Interviewer: The target is the translation elongation factor EFTu-like domain-containing protein from Mycobacteriaceae: MFSMPIDDVFYIKGRGVVATGTIAEGSLRVGDQVWIGDRATVVDGIESFRKRRDEASVGDTIGVLFRSLTKAEVDPGAVLTGERGEDRGATFRL

The starting antibody Fv, numbered sequentially along each chain, is: VH: EVQLVQSGAEVKKPGESLKISCKGSGYDFDYQSLGWVRQMPGKGLEWMGMIQPYLSTTRYSPSFQGQVTISADKSITTAYLQWSSLKASDTAMYYCARRIVYSRGKASMPWGQGTLVTVSS VL: DIVMTQTPLSSPVTLGQPASISCRSSQSLVGSGANTFLSWLQQRPGQPPRLLIYKVSNRASGVPDRFSGSGAGTDFTLKISRVEAEDVGVYYCMQSLQGLYTFGGGTKVEIK

Modelled complex:
């Protein structure tokens, strides 16, 4: 059960949108399907400490790359989840 | 522990240049935007602008656009606020502050201790 | 720009009595995920500001439960249920919906 509150969002020309945050629950792998609310997307990359990673786990601060999203589709303060957001209630927990 | 440590107080004359710094530690500096805030003597807080260090991109509040330069050096996790020509009206306390970030439990928004800049003839 | 308007400018309060501070934004602060990005900061004399309340009503770490936030839409309130001497300072509302934050004008809480 993955969740990561999104802290900052920026666009890298030619690569995609990066959402940064610290994983609150579960783990994440490149290629995973994830949600921002009702919007499904796929993790296209993970970075930690400026190094490319294939996976990350709770407590890790990472940047997550999305090639298929625009910056307008990802807001700081939203939550990246491993399940559709309607099952989570409020986007900020704990 | 997240810390933002700013450079020391400055006393300058009008027309002089100045660059003050804010060193971040305890978090991934590249992954979080950092802003500068002015507080004129006896006045409220004014957000001057923000930098995203990963891209070195900056955004400025309209009243500060063209008045200051915000920059960062990622290799030493340090952000800067710079004037090419100070005015007496630049006399103020200057804070750096990281954007609000959210974690399981509590949000945080670290602030630097402030840098007092005094510009007088 | 989102304009934040605070009232009152000054709130002298007898120790142990409540204080209430209002903040109005020029537009909705609701963002994605139905979160409302309104925060309150406290600035004690001679100190940098610190985060007090986030997302309208959540207390930051180390903030006593005598501080509470409420509101919806564009109207928000910070309450101190029983003012203590350490609560003297200036309180600011802040929007963090847009990447360039804006502050209310501040409310000075002081002991009379």
């Amino acid at each position: 059960m993955f969740s990561m509150p999104i802290d900052d969002v920026f666009y890298i020309k030619g690569r995609g949108v990066v959402a940064t945050g610290t994983i609150a629950e579960g783990s994440l792998r490149v290629g995973d399907q994830v949600w921002i609310g009702d919007r499904a997307t796929v993790v296209d990359g993970i970075e930690s400490f400026r190094k490319r990673r294939d996976e990350a786990s709770v407590g890790d601060t990472i940047g997550v790359l999305f090639r298929s999203l625009t910056k307008a589709e990802v807001d700081p303060g939203a939550v990246l989840t491993g399940e559709r957001g309607e099952d989570r209630g409020a986007t900020f927990r704990l | 522990e997240v810390q933002l440590v700013q450079s020391g107080a400055e006393v300058k004359k009008p027309g002089e240049s100045l660059k003050i710094s804010c060193k971040g530690s305890g978090y991934d500096f590249d992954y979080q935007s950092l802003g500068w805030v002015r507080q004129m003597p006896g006045k409220g807080l004014e957000w001057m602008g923000m930098i995203q260090p990963y891209l070195s991109t900056t955004r400025y509040s309209p009243s500060f656009q063209g008045q200051v330069t915000i920059s960062a050096d990622k290799s030493i996790t340090t952000a800067y606020l710079q004037w090419s020509s100070l005015k007496a009206s630049d006399t103020a306390m200057y804070y750096c502050a990281r954007r609000i970030v959210y974690s399981r439990g509590k949000a945080s928004m670290p602030w630097g201790q402030g840098t007092l800049v005094t510009v007088s003839s | 720009d989102i304009v934040m308007t605070q009232t009152p400018l000054s709130s002298p309060v007898t120790l142990g009595q409540p204080a209430s501070i209002s903040c109005r934004s020029s537009q909705s602060l609701v963002g994605s995920g139905a979160n409302t990005f309104l925060s309150w900061l406290q600035q004690r004399p001679g100190q940098p500001p610190r985060l007090l309340i986030y997302k309208v009503s959540n207390r930051a770490s180390g903030v006593p439960d005598r501080f509470s936030g409420s509101g919806a839409g564009t109207d928000f309130t910070l309450k101190i249920s029983r003012v203590e001497a350490e609560d003297v300072g200036v309180y600011y509302c802040m929007q963090s919906l847009q990447g360039l934050y804006t502050f209310g004008g501040g409310t000075k809480v002081e002991i009379k």

Every structure and binding effect discussed here is computed rather than measured.

Does heavy-chain Ser33→Asn make the binder stick better to the target?

Designer: No, it makes predicted binding far worse. Serine hydrogen-bonds to target Asp8 through both its backbone and its hydroxyl. With asparagine, the complex cannot be modelled reliably, so I can only infer that the larger amide fits poorly there. Serine stays.

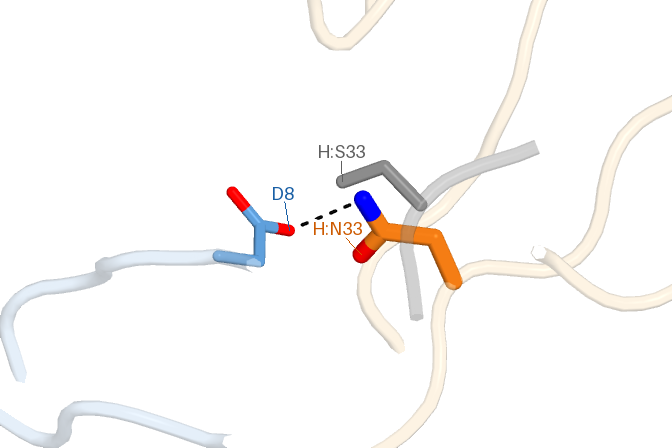
Heavy-chain Ser33→Asn, with the old side chain in gray, the new one in orange and target Asp8 in blue. Dashes in these pictures mark polar contacts in a single prediction; the text goes by what most predictions agree on, which may be fewer bonds.

Interviewer: Does binding rise after heavy-chain Tyr102→Leu?

Designer: No, it is predicted to stay flat. Tyrosine rests against target Gly77, whereas leucine lies against target Pro5 and Phe92. Both make a backbone hydrogen bond to target Asp7, so the edit seems to trade one packing surface for another. Tyrosine is kept.

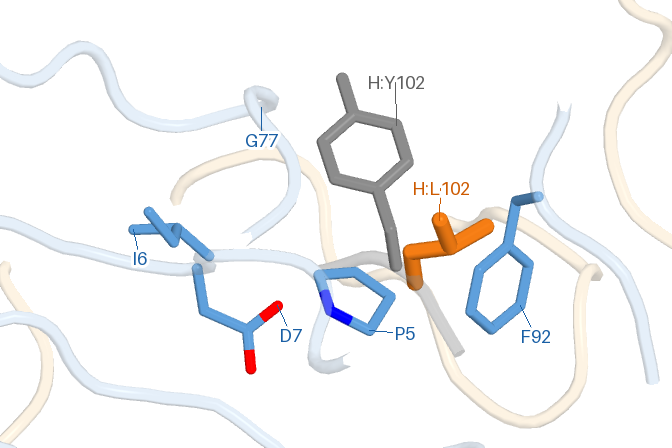
Heavy-chain Tyr102→Leu with target Pro5, Asp7, Gly77 and Phe92.

Interviewer: Does heavy-chain Val101→Ala make this a better binder?

Designer: Yes, in the prediction it does. Both residues sit against target Asp7, so the contacts don't explain the gain. Possibly a methyl group fits beside that aspartate more easily than a branched side chain. Alanine enters the working design.

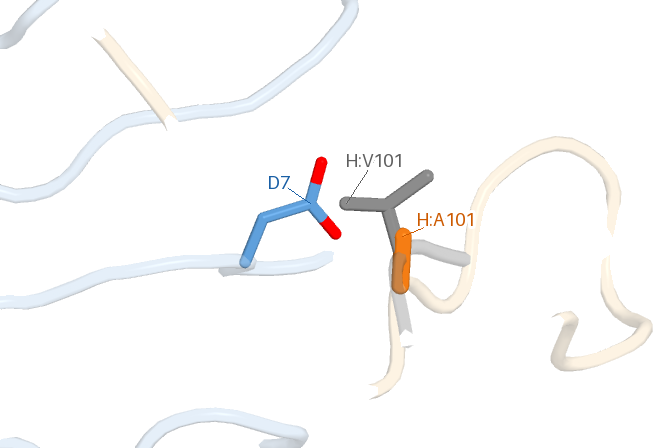
Heavy-chain Val101→Ala beside target Asp7.

Interviewer: Before I order light-chain Phe37→Tyr, does it hurt binding?

Designer: No, it is predicted to help. Phenylalanine lies across target Asp75, Pro76 and Gly77. Tyrosine concentrates on Asp75, packing against it and adding a hydrogen bond, which suggests that its hydroxyl suits this acidic loop. The working design takes the tyrosine.

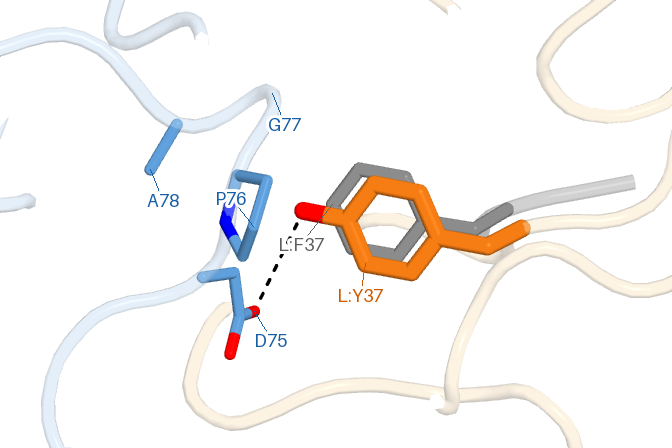
Light-chain Phe37→Tyr with target Asp75, Pro76 and Gly77.

Interviewer: Does light-chain Gly33→Gln give a better hold on the target?

Designer: Yes, it improves predicted binding. Glycine offers only a backbone hydrogen bond to target Asp75. Glutamine keeps that, bonds to the backbone of target Glu73 and Asp75, and nestles against target Ile36, Asp75 and Ala78. Its length and amide tip probably let it combine packing with polar recognition. Meanwhile, light-chain Ser32 trades its side-chain bond to target Asp75 for one to the backbone of target Ala72. Glutamine is carried forward.

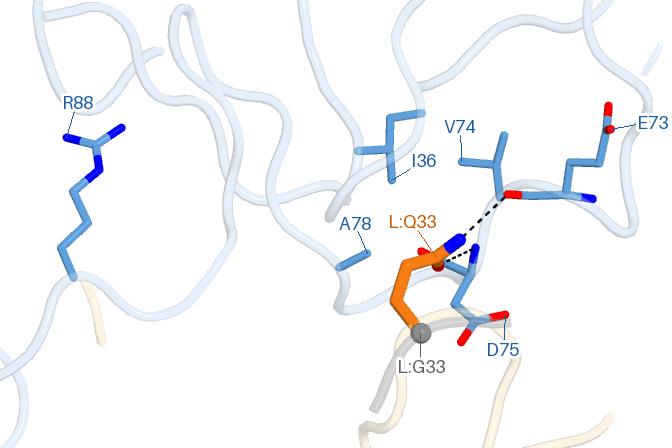
Light-chain Gly33→Gln with target Ile36, Glu73, Asp75 and Ala78.

Interviewer: Does binding rise with heavy-chain Leu55→Ala and Thr57→Glu, plus light-chain Tyr37→Phe?

Designer: Yes, computed binding rises. Heavy-chain Glu57 forms a salt bridge with target Lys71, where threonine has no lasting contact. Heavy-chain Ala55 only grazes target Phe10 and Tyr11, giving up leucine's packing against Phe10. Light-chain Phe37 loses tyrosine's hydrogen bonds to target Asp75 and Pro76 but rests against both. The salt bridge is a plausible contributor, though this variant cannot separate the edits. All three join the working design.

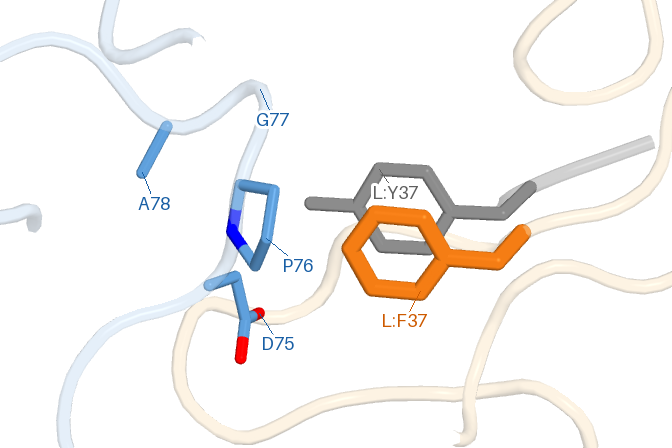
Light-chain Tyr37→Phe with target Asp75, Pro76 and Gly77.

Interviewer: Do heavy-chain Gln32→Arg and Tyr102→Gly, with light-chain Asn58→Asp, make a better binder?

Designer: No, it is predicted to be about the same. Arginine replaces glutamine's hydrogen bond to target Asp7 with a salt bridge. Glycine loses tyrosine's backbone bond to Asp7 and its packing against target Pro76 and Gly77, while heavy-chain Arg99 and Ser103 also lose bonds to Asp7. Light-chain position 58 stays out of contact. Gains and losses may cancel, and none of these edits is kept.

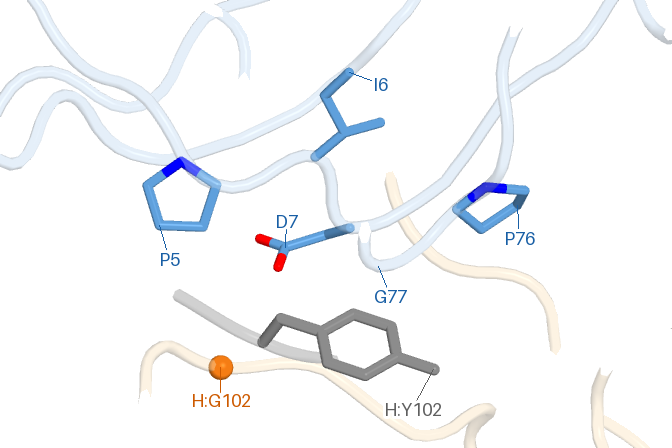
Heavy-chain Tyr102→Gly with target Asp7, Pro76 and Gly77.

Interviewer: Would light-chain Asn58→Asp hurt binding if I ordered it alone?

Designer: No, the predicted effect is essentially neutral. Neither residue steadily touches the target, so the added charge has no evident partner. Heavy-chain Tyr54 stops packing against target Glu47, at no apparent cost. The working design retains asparagine.

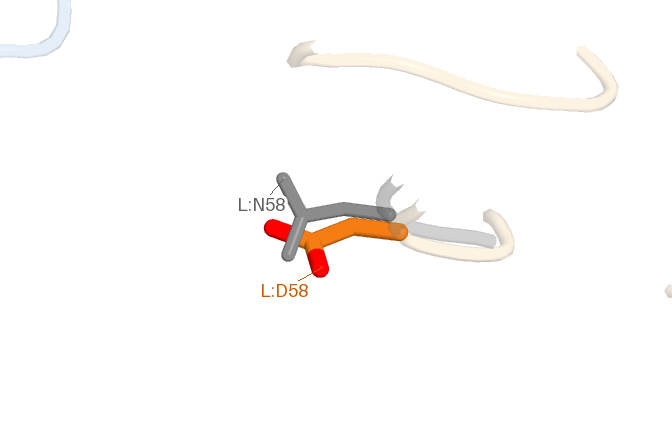
Light-chain Asn58→Asp, with no target residue close enough to be drawn.

Interviewer: Does the binder stick better with light-chain Gln33→Phe?

Designer: No, modelled binding becomes much worse. The ring meets target Ile36, Gly37 and Ala78, but the hydrogen bonds to target Glu73 and Asp75 disappear. Heavy-chain contacts also rearrange, notably around Tyr31. I infer that hydrophobic packing cannot replace an amide that bonds to the loop's backbone. Glutamine stays.

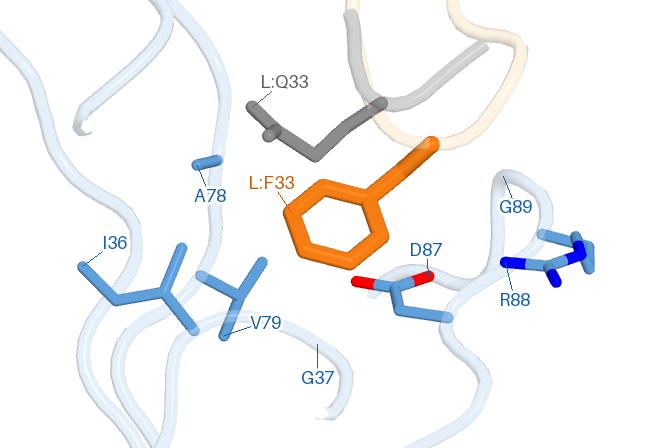
Light-chain Gln33→Phe, with the old binder laid onto the new pose, near target Ile36, Gly37 and Ala78.

Interviewer: Does binding go up after heavy-chain Ala101→Leu with light-chain Gly31→Leu and Ser32→Tyr?

Designer: No, it is predicted to fall sharply. In the working design, the alanine sits against target Asp7, the glycine brushes target Asp75, and the serine hydrogen-bonds to target Ala72 and Asp75. The variant has no dependable placement on the target. Every edit adds bulk, so crowding is plausible, but no single one can be blamed. All are dropped.

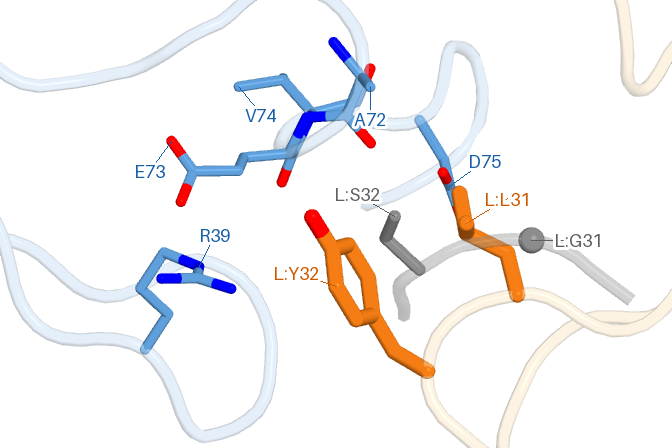
Light-chain Ser32→Tyr and Gly31→Leu, laid onto the earlier design's pose, near target Ala72, Glu73 and Asp75.

Interviewer: Is it a better binder with heavy-chain Tyr54→Leu, Ala101→Asn and Arg104→Leu, plus light-chain Asn35→Thr?

Designer: No, a far worse one by prediction. Heavy-chain Leu54 still covers target Phe10 and Ile12 but lacks tyrosine's hydrogen bonds to target Arg15 and Glu47. Heavy-chain Asn101 remains against target Asp7, heavy-chain Leu104 picks up target Ala24, and light-chain position 35 stays marginal. The pose shifts, and heavy-chain Tyr31 loses bonds to target Thr20 and Glu47. The missing hydroxyl may matter, though it is not isolated here. The working design is unchanged.

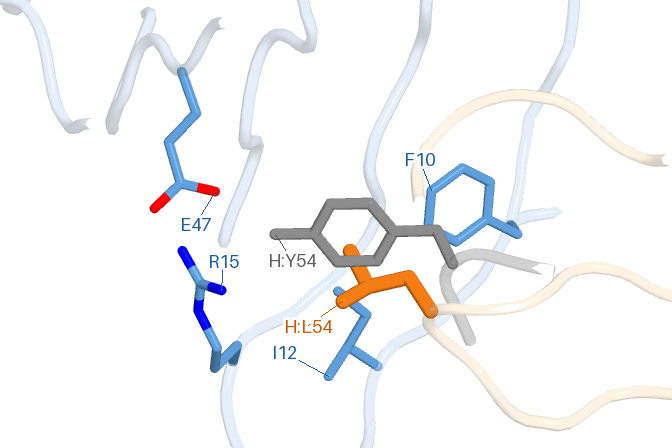
Heavy-chain Tyr54→Leu with target Phe10, Ile12, Arg15 and Glu47.

Interviewer: Before heavy-chain Asp28→Gly goes on the order sheet, does it hurt binding?

Designer: Yes, predicted binding suffers. Aspartate only skims target Thr61, and glycine makes no stable contact, which explains little. However, heavy-chain Tyr31 loses its bond to the backbone of target Glu47, and heavy-chain Tyr54 no longer packs against that glutamate. Glycine may loosen the loop that positions Tyr31. Aspartate remains.

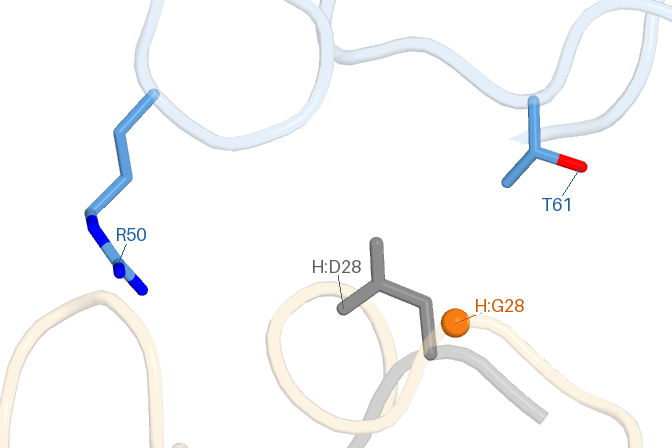
Heavy-chain Asp28→Gly with target Arg50 and Thr61.

Interviewer: Do heavy-chain Tyr31→Phe, Arg99→Met and Ile100→Tyr tighten the hold on the target?

Designer: No, they greatly weaken predicted binding. Arginine forms a salt bridge with target Asp8, bonds to the backbone of target Asp7 and leans on target Pro76; methionine does none of this. Phenylalanine preserves tyrosine's packing but loses its bond to the backbone of target Glu47. Heavy-chain position 100 hardly reaches Asp7 either way. Removing a positive charge beside these aspartates probably contributes, although the edits act together. None is kept.

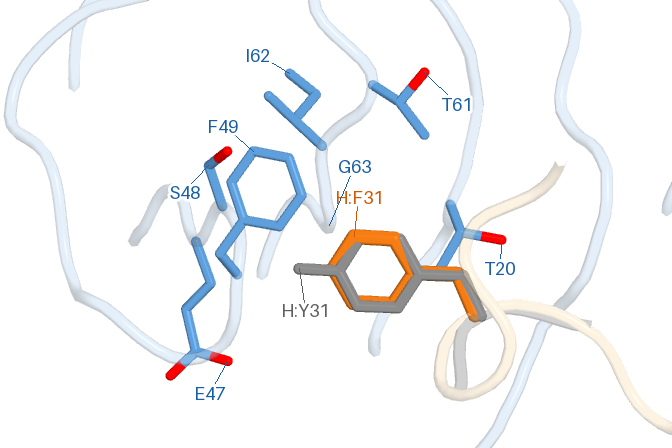
Heavy-chain Tyr31→Phe with target Thr20, Glu47, Thr61 and Ile62.

Interviewer: Does binding rise after heavy-chain Arg104→Gly with light-chain Ser32→Arg, Ala34→Gly and Gln98→Gly?

Designer: Yes, it is predicted to rise. Light-chain Arg32 retains serine's hydrogen bonds and adds packing against target Ala72 and Glu73, on a short helix whose acidic surroundings may suit arginine. The glycines replace residues with little or no target contact. Light-chain Phe37 gains contact with target Gly77, while light-chain Gln33 loses part of its contact with target Asp75. Credit belongs to the combination, and the working design adopts all four.

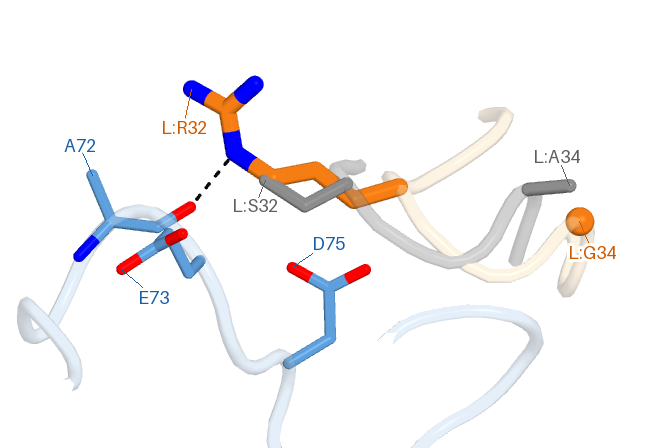
Light-chain Ser32→Arg and Ala34→Gly with target Ala72, Glu73 and Asp75.

Interviewer: Does heavy-chain Glu57→Leu make it a better binder?

Designer: No, the prediction is for a worse one. The salt bridge to target Lys71 vanishes, leaving leucine in glancing contact with target Tyr11. Because this edit stands alone, it supports the inference that the charge pairing is useful. Glutamate stays.

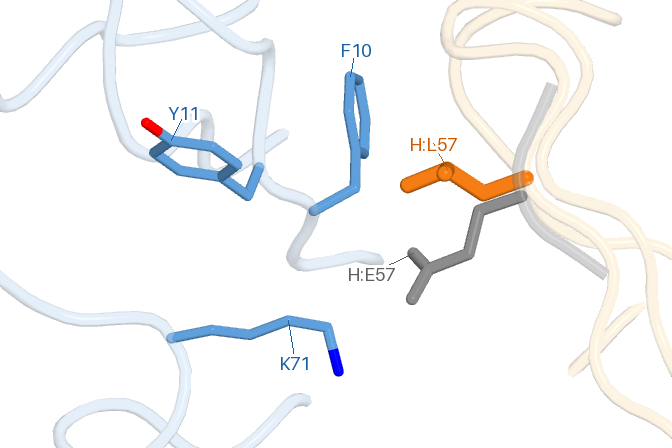
Heavy-chain Glu57→Leu with target Phe10, Tyr11 and Lys71.

Interviewer: Before I order heavy-chain Arg99→Trp and Ala101→Asn with light-chain Gln33→Lys and Lys55→Ser, do they hurt binding?

Designer: Yes, computed binding suffers badly. The original heavy-chain pair engages target Asp7, with arginine also pairing with target Asp8. The glutamine bonds to the backbone of target Glu73 and Asp75, and light-chain Lys55 to that of target Gly77. No trustworthy complex emerges for the variant, so its contacts are unknown, but disturbing both patches at once may be too much. These edits are left out.

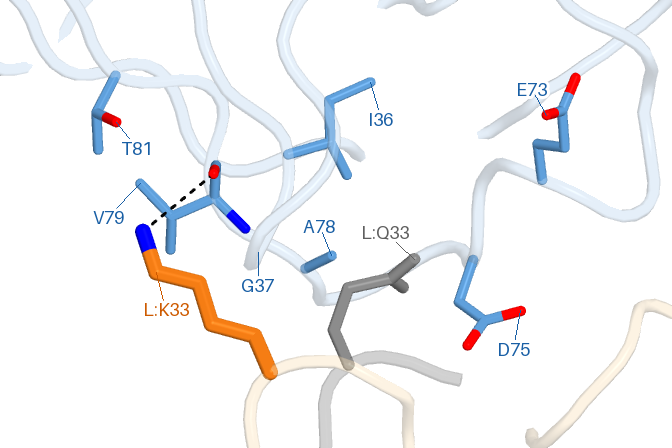
Light-chain Gln33→Lys with target Ile36, Glu73, Asp75 and Ala78.

Interviewer: Does the binder stick better with heavy-chain Arg99→Lys and Ala101→Val, plus light-chain Arg32→Ser?

Designer: No, predicted binding gets worse. Lysine keeps the charge yet holds none of heavy-chain Arg99's contacts, suggesting that arginine's reach and hydrogen-bonding geometry matter. Valine still meets target Asp7, and serine keeps the hydrogen bonds but loses packing against target Ala72. Heavy-chain Tyr102 and Ser103 also lose bonds to target Asp7 and Thr22, respectively. Any of the edits could contribute, and none is carried forward.

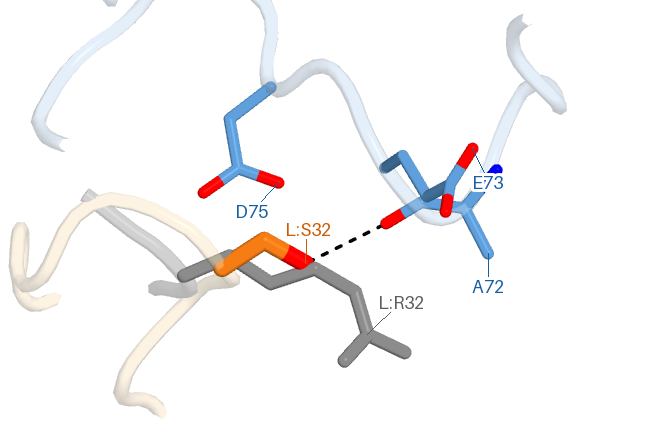
Light-chain Arg32→Ser with target Ala72, Glu73 and Asp75.

Interviewer: Which variant ranks best overall?

Designer: The working design, which is predicted to bind far better than the start and has a confidently modelled interface. It carries heavy-chain Leu55→Ala, Thr57→Glu, Val101→Ala and Arg104→Gly, with light-chain Ser32→Arg, Gly33→Gln, Ala34→Gly and Gln98→Gly.

Its sequence is: VH: EVQLVQSGAEVKKPGESLKISCKGSGYDFDYQSLGWVRQMPGKGLEWMGMIQPYASETRYSPSFQGQVTISADKSITTAYLQWSSLKASDTAMYYCARRIAYSGGKASMPWGQGTLVTVSS VL: DIVMTQTPLSSPVTLGQPASISCRSSQSLVGRQGNTFLSWLQQRPGQPPRLLIYKVSNRASGVPDRFSGSGAGTDFTLKISRVEAEDVGVYYCMQSLGGLYTFGGGTKVEIK

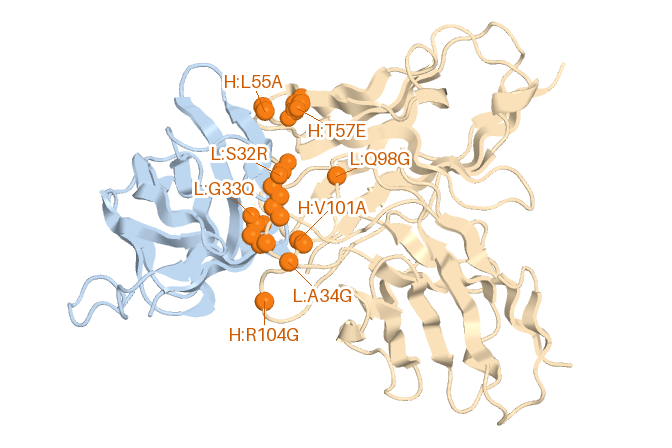
The whole final complex, with the target pale blue, the binder pale orange and side chains that differ from the start as orange spheres.

Interviewer: What does this target want from a binder?

Designer: The predictions favor a polar network around target Asp7 and Asp8, supplied by heavy-chain Gln32, Ser33, Gln52, Arg99 and Ser103, with a small alanine at heavy-chain position 101. Heavy-chain Tyr31 and Tyr54 combine aromatic packing on the target's strands with hydrogen bonds to its Glu47. Acidic heavy-chain Asp30 and Glu57 pair with target Arg50 and Lys71.

Along target Ala72 to Ala78, they favor light-chain Gln33 for bonding to the backbone, accompanied by light-chain Arg32, whose benefit appears only in combination. Light-chain position 37 offers an aromatic ring there: tyrosine wins the direct comparison, although the best design carries phenylalanine.

They argue against enlarging heavy-chain Ser33 or Ala101, putting glycine at heavy-chain position 28, or making heavy-chain Glu57 or light-chain Gln33 hydrophobic. Every variant replacing heavy-chain Arg99 also has weaker predicted binding, even with lysine, though always alongside other edits.